Exploring side chains in a minibinder for a DUF192 protein

The target is a DUF192 domain-containing protein from Pseudomonadaceae.

Target sequence: MSAPIRPVQVWRGDRLLVELQLFRAFSPWQRARGLLGRPSPGALQGHWLQPCNAVHSWFMGYAIDLLFLDASGRVIKRVVALQPWRMAACRHARSVIELAAGEARRLSIEEGDLCLSAP

Starting binder sequence: MEFDSLYTKDGRIFVIYNGILSTSDDDDDDDVYDGDIIFYEIIEADDPEEALEIFAEFVKEELNN

Computed backbone of the complex, before any changes:
Amino acid sequence: MSAPIRPVQVWRGDRLLVELQLFRAFSPWQRARGLLGRPSPGALQGHWLQPCNAVHSWFMGYAIDLLFLDASGRVIKRVVALQPWRMAACRHARSVIELAAGEARRLSIEEGDLCLSAP
Amino acid sequence: MEFDSLYTKDGRIFVIYNGILSTSDDDDDDDVYDGDIIFYEIIEADDPEEALEIFAEFVKEELNN
Repeated sequence: MSAPIRPVQVWRGDRLLVELQLFRAFSPWQRARGLLGRPSPGALQGHWLQPCNAVHSWFMGYAIDLLFLDASGRVIKRVVALQPWRMAACRHARSVIELAAGEARRLSIEEGDLCLSAP
Repeated sequence: MEFDSLYTKDGRIFVIYNGILSTSDDDDDDDVYDGDIIFYEIIEADDPEEALEIFAEFVKEELNN
């Protein structure tokens, strides 16, 4: 079952940096699959995997950007352009945002930024 | 339960189930990891510790070939 696409705001202190449109992956299947078998996301689009603290790209044909988030939605690790056939993990992360390769840098999203979703 | 089971170039074993990592090498350096995968297998098991055991044997056999 697919989760709806929801807006997610990225904040730095009290300044809104950008608003993303993320497919929220709550089911075990959605979390396990991530972007597997799907085209790379478009601008401002991606997946938000929750709960999640590890991602692999074994069967992927393109690179992706990853934002590992803590329980409050704060970016604690950014991985730029994770190439196919790799994995990344952040043991203390509670969720992961997957973006097209280069999007995290293009949008200036950095570690320490806060990602919030409307209910 | 199906576990994405991963052996990395630096010799570590990981299993991932529904986005959640388990590893047999749970050393003191527990923060972040990224690395190249050289063996991948989907392991059917009842829990991550069983998956780690099954995959560890698979890796041992692959390394001996």

All structures and outcomes described here are computed predictions, not laboratory measurements.

Problem: The starting binder is our first baseline. What does D36L, in its third strand, do?

Solution: Predicted affinity falls sharply. Binder D36 rests against target R86 and forms a salt bridge with it, which neutral leucine cannot do. The mutant has no reliable modelled placement, so the lost charge pair is only a likely cause.

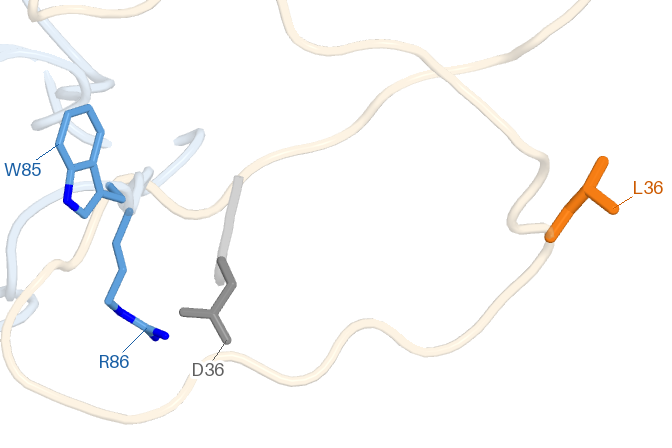
D36L overlaid on the baseline pose near target W85 and R86, with the old side chain gray, the new one orange and target residues blue. Only one of the repeated predictions is pictured each time, with dashes for its possible hydrogen bonds; only those that persist from model to model count as bonds in the text.

Problem: How does the binder respond to the loop swap N18W?

Solution: Predicted binding is much weaker. Binder N18 touches target P28 and makes a backbone hydrogen bond to target R31. Tryptophan may be too bulky for this loop, though the mutant's position is too uncertain to tell.

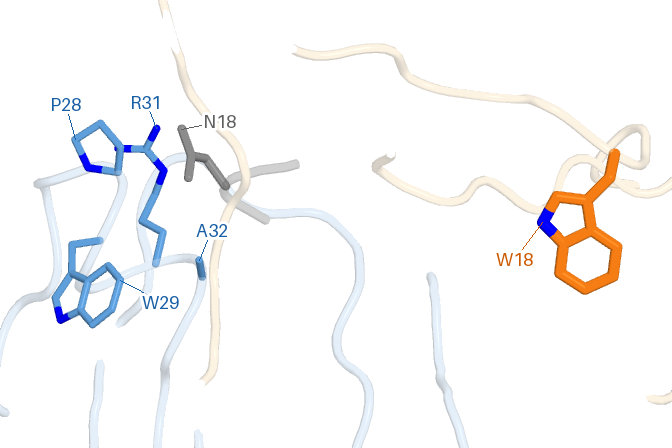
N18W overlaid on the baseline pose beside target P28, W29, R31 and A32.

Problem: What if L6F in the first strand, N18D in the loop and E61K in the helix come together?

Solution: The mutant is far inferior by the score. In the baseline, L6 contacts target H56 and M87, N18 meets target P28 and R31, and E61 has no lasting partner. No dependable complex emerges after the swaps, and the blame cannot be assigned to any one of them.

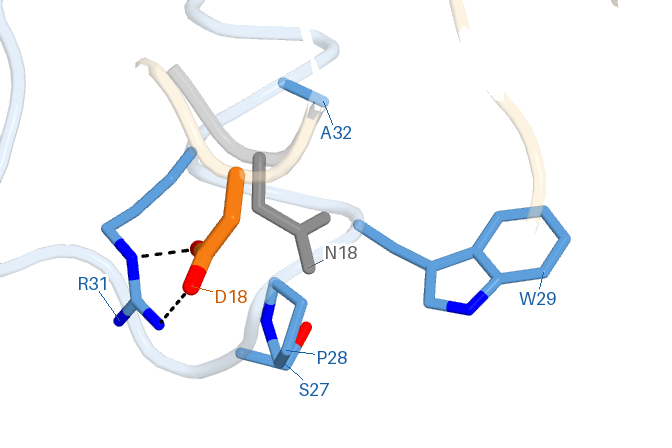
N18D with target S27, P28, W29, R31 and A32.

Problem: What does L6F do alone?

Solution: It is predicted to weaken binding. Phenylalanine still meets target H56 and M87, but the surroundings shift. The binder gains contacts with target A88 and A89, while its T8 leaves target M87, its D31 loses a backbone bond to target R91, and its D34 loses a salt bridge to target R86. The larger ring may fit only by displacing its neighbours.

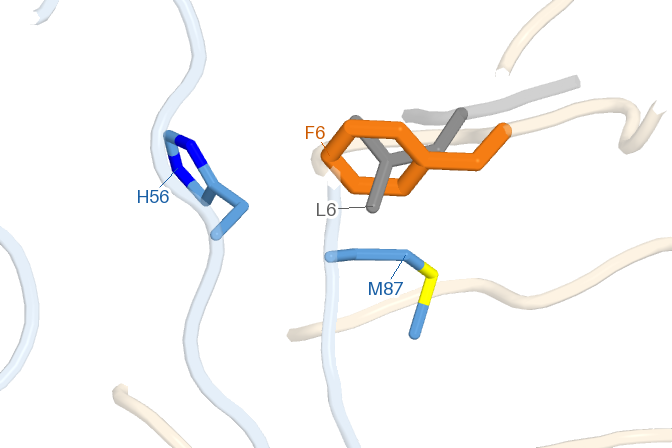
L6F beside target H56 and M87.

Problem: Y40F removes a hydroxyl from the binder's fourth strand. Does that matter?

Solution: Predicted affinity rises, and Y40F enters the baseline. Both rings lie against target H56, W58 and F59, so the contacts alone do not explain the gain. This aromatic patch may prefer a ring with no polar group to shield from water.

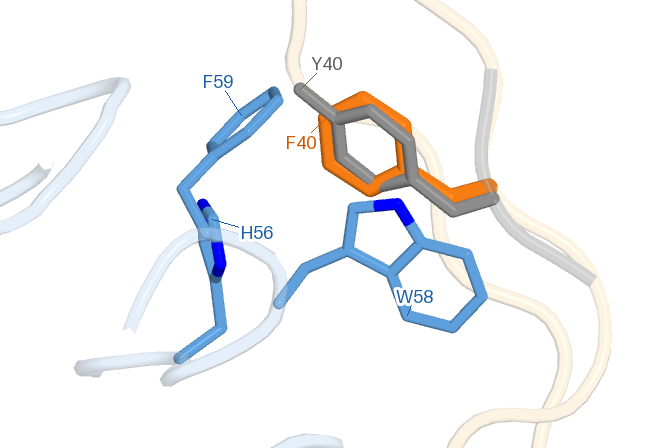
Y40F among target H56, W58 and F59.

Problem: What follows from combining the strand swaps D4T, I16P and F40A?

Solution: The set is predicted to be very damaging. Binder D4 pairs with target R33 and hydrogen-bonds to target H56, binder I16 touches target A54, and binder F40 covers the aromatic patch. The mutant cannot be placed with confidence. Losing a charge, losing a ring and putting proline in a strand could each contribute.

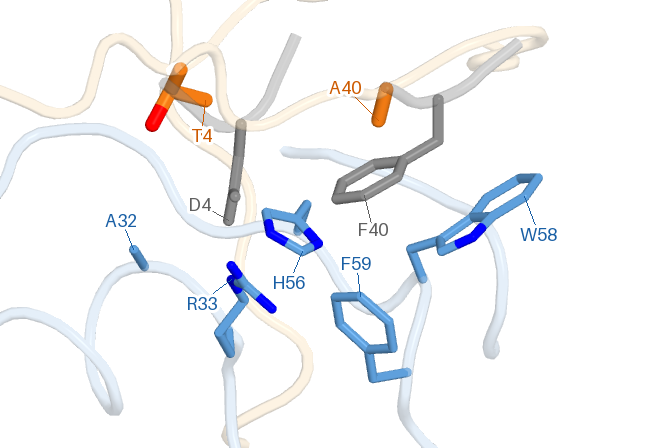
F40A and D4T overlaid on the baseline pose, with target A32, R33, H56, W58 and F59.

Problem: How does D34W, in the binder's third strand, fare?

Solution: Predicted affinity falls steeply. Binder D34 sits against target A88, near the positively charged target residues K77 and R86. A large neutral ring plausibly suits this neighbourhood less than an acid does, but there is no trustworthy bound structure to confirm it.

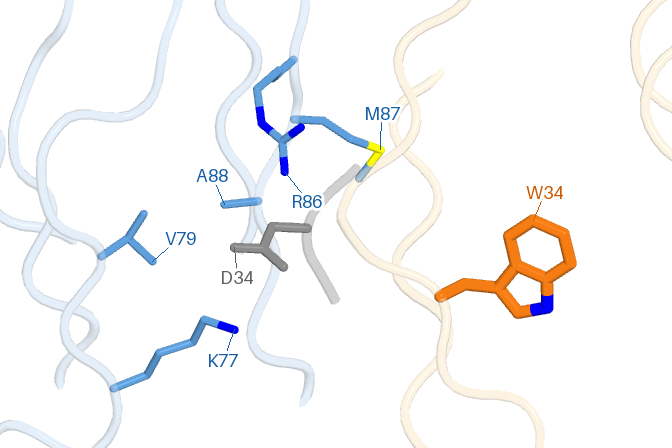
D34W overlaid on the baseline pose near target K77, V79, R86 and A88.

Problem: What happens when S24P puts proline in a binder loop?

Solution: Predicted binding is stronger, and the swap is carried forward. Neither serine nor proline keeps steady contact with the target, but neighbouring binder T23 gains a hydrogen bond to target R91. Proline restricts the backbone and may hold the loop in a useful shape.

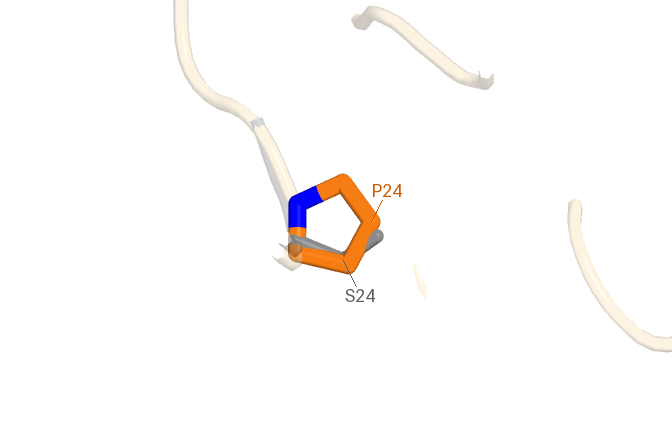
S24P, with no target residue near enough to draw.

Problem: What is the effect of F14L in the binder's second strand?

Solution: The mutant is inferior by the score. Leucine reaches target M87 as phenylalanine does, but binder L6 loses target H56 and binder T8 loses target M87. The ring probably supports the side chains around it as well as making its own contact.

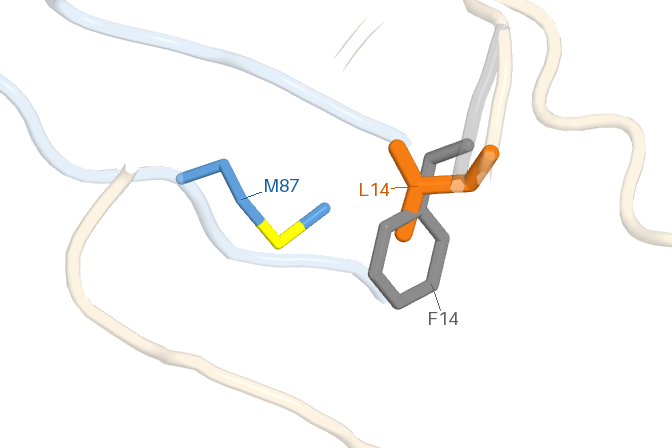
F14L next to target M87.

Problem: How does L6F behave alongside the loop swaps T23L and D31E?

Solution: Together they are predicted to weaken binding greatly. Binder E31 keeps the aspartate's contacts with target R91 and H92. However, binder F6 holds target H56 without M87, and binder L23 lacks threonine's hydrogen bond to target R91. Binder Y33, D36 and F40 also lose packing, suggesting a broad disturbance that cannot be traced to one swap.

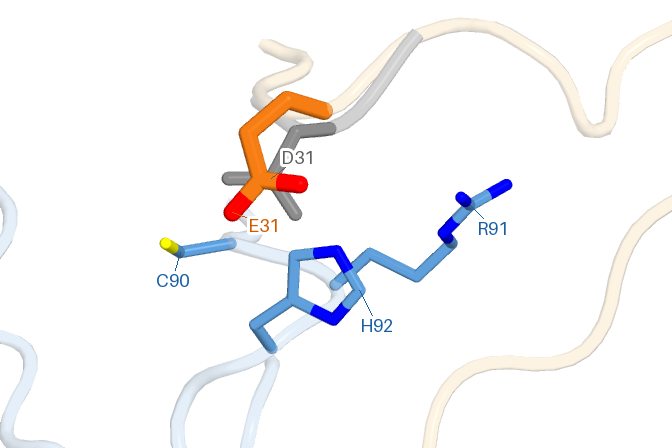
D31E with target C90, R91 and H92.

Problem: V32D puts an acid in the binder's third strand. What changes?

Solution: The swap is predicted to be tolerated, with about the same result, and the baseline stays. Valine contacts target K77 and C90, whereas aspartate keeps only K77. Binder D34 meanwhile trades its contact with target A88 for a salt bridge to target K77, so charge pairing may offset the lost packing.

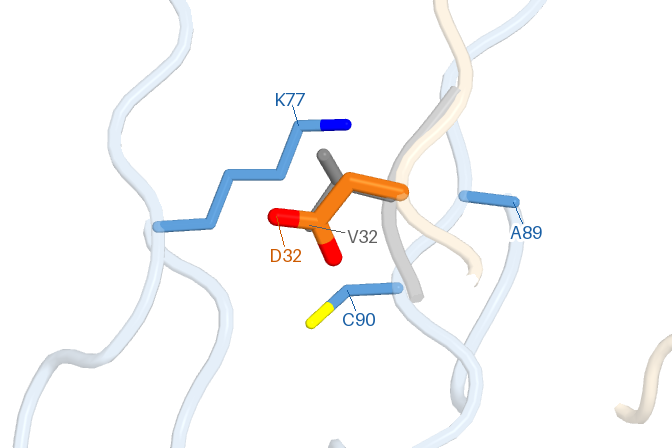
V32D near target K77, A89 and C90.

Problem: And what about an acid in the first strand, with T8D?

Solution: Predicted affinity falls. Threonine leans on target M87, while aspartate finds no steady partner, perhaps because a charge is a poor match for nonpolar methionine. Elsewhere, binder D34 gains a salt bridge to target R86, but binder T23 loses its bond to target R91.

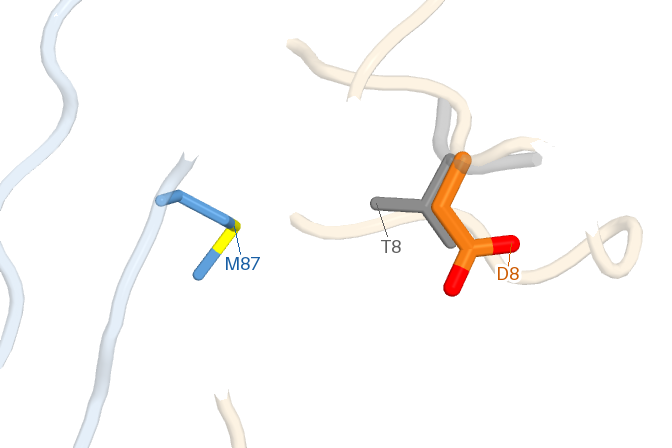
T8D beside target M87.

Problem: What does proline do in the binder's third strand, as G35P?

Solution: It is predicted to be severely damaging. Binder G35 pairs backbone to backbone with target M87. Proline, which has no amide hydrogen, touches M87 without that bond. Binder D31 also loses its backbone bond to target R91, and binder V32 and Y33 change contacts, suggesting that the whole strand is knocked out of alignment.

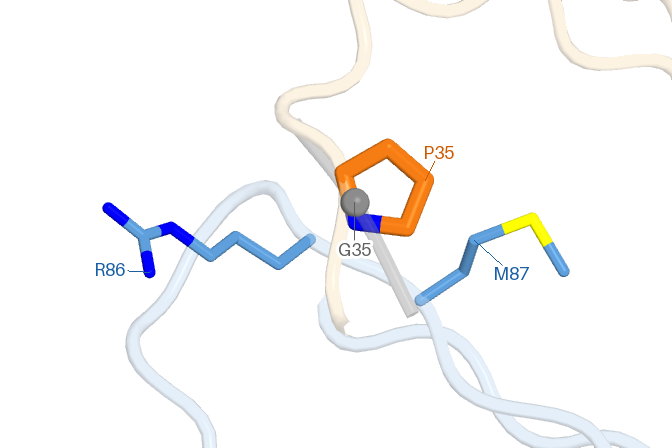
G35P with target R86 and M87.

Problem: What comes of three conservative swaps, L6I and D34E in strands and D25E in a loop?

Solution: The mutant is superior by the score, and all three join the baseline. Binder I6 retains target H56 and M87, and binder E25 grazes target R91 where D25 had no steady contact. Binder E34 exchanges contact with target A88 for packing on target V79 and salt bridges to target K77 and R86. Binder L21 now meets target R91, while binder T23 loses its hydrogen bond and D36 some packing. Glutamate's longer reach is an appealing explanation, but this mutant does not isolate it.

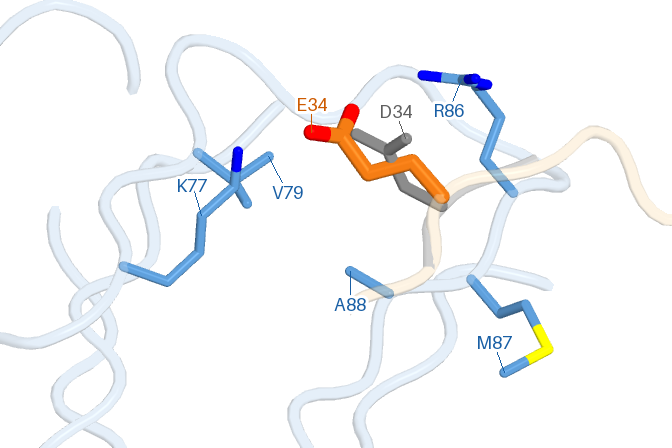
D34E among target K77, V79, R86, M87 and A88.

Problem: How does V32D fare on this new baseline?

Solution: Predicted binding is essentially unchanged, and valine stays. Binder D32 gives up target C90 but now forms its own salt bridge with target K77. Binder E34 settles against that lysine too and loses its bridge to target R86, so the extra acid seems mainly to redistribute the charge pairs.

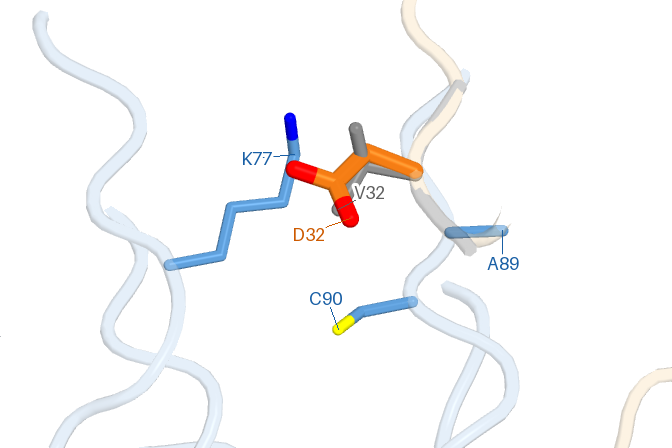
V32D beside target K77, A89 and C90.

Problem: What happens when E34I makes that strand position nonpolar?

Solution: Predicted binding is weaker. Isoleucine keeps the contact with target V79 but cannot form the bridges to target K77 and R86. Binder D31 also lets go of target R91 and H92, although binder D29 and V32 gain contacts. Charge therefore appears to be part of what glutamate offers here.

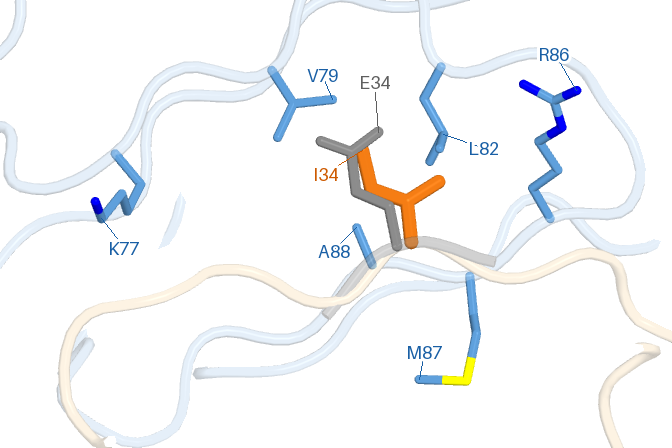
E34I with target K77, V79, R86 and their neighbours.

Problem: What do the loop swaps L21Q and D27E do together with F40S in the fourth strand?

Solution: Predicted affinity falls a long way. Binder Q21 keeps the backbone bond to target N53 but loses leucine's packing against target R91, and neither acid at binder position 27 has a steady partner. Binder S40 reaches only W58 of the target's aromatic patch, leaving H56 and F59. The missing ring is a reasonable suspect, though its share cannot be separated.

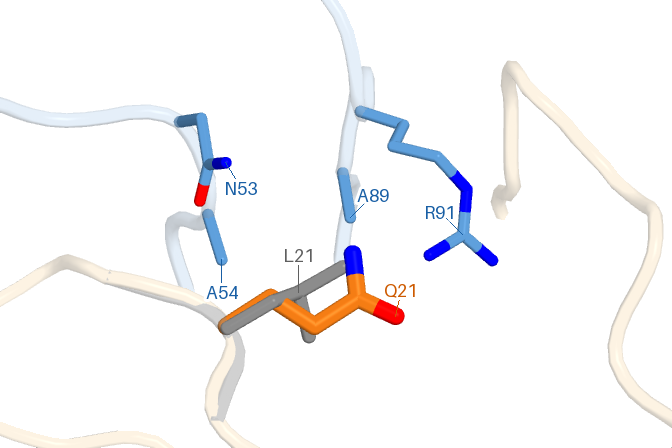
L21Q near target N53, A54, A89 and R91.

Problem: What if V32D is joined by I13Y in the second strand and S22L in a loop?

Solution: The mutant is far inferior by the score and has no well-defined bound arrangement. In the baseline, V32 touches target K77 and C90, while I13 and S22 make no lasting target contact. Since V32D alone is neutral, the other swaps or the combination probably cause the loss, perhaps by altering the binder's own shape.

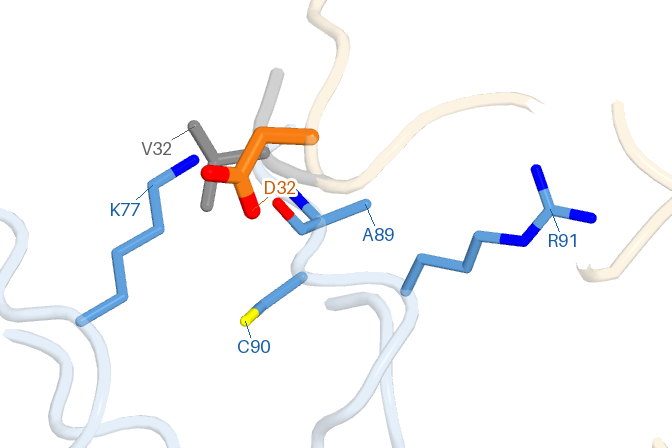
V32D with target K77, A89, C90 and R91.

The best design overall carries L6I, S24P, D25E, D34E and Y40F. It is far superior to the start by the score, and its interface is predicted with confidence.

Final binder sequence: MEFDSIYTKDGRIFVIYNGILSTPEDDDDDDVYEGDIIFFEIIEADDPEEALEIFAEFVKEELNN

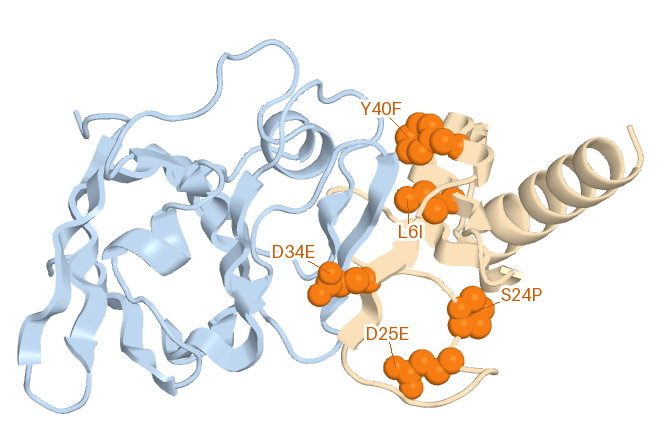
The whole final complex, with the target pale blue, the binder pale orange and the side chains that differ from the start as orange spheres.

So what does this target want from a binder? The predictions favor backbone pairing, with binder D31, Y33, G35 and I37 bonding to target R91, A89, M87 and W85 respectively. The binder loop from N18 to L21 adds a second foothold at target P28, R31 and P51 through A54. Along the paired strand, acids are preferred: glutamate at binder position 34 to reach target K77 and R86, and aspartate at 36 to pair with R86. Binder position 32 accepts valine or aspartate about equally.

Elsewhere the predictions favor well-fitted, uncharged side chains. Binder F40 suits the target's H56, W58 and F59 patch, while target M87 is best met by leucine or isoleucine at binder position 6, threonine at 8 and phenylalanine at 14. Proline helps at binder loop position 24 without steadily touching the target.

On the binder, the predictions argue against proline at 35, tryptophan at 18 or 34, phenylalanine at 6, aspartate at 8, leucine at 14 and nonpolar replacements for the acids at 34 and 36. Small residues at 40 also look risky, although they appear only alongside other swaps.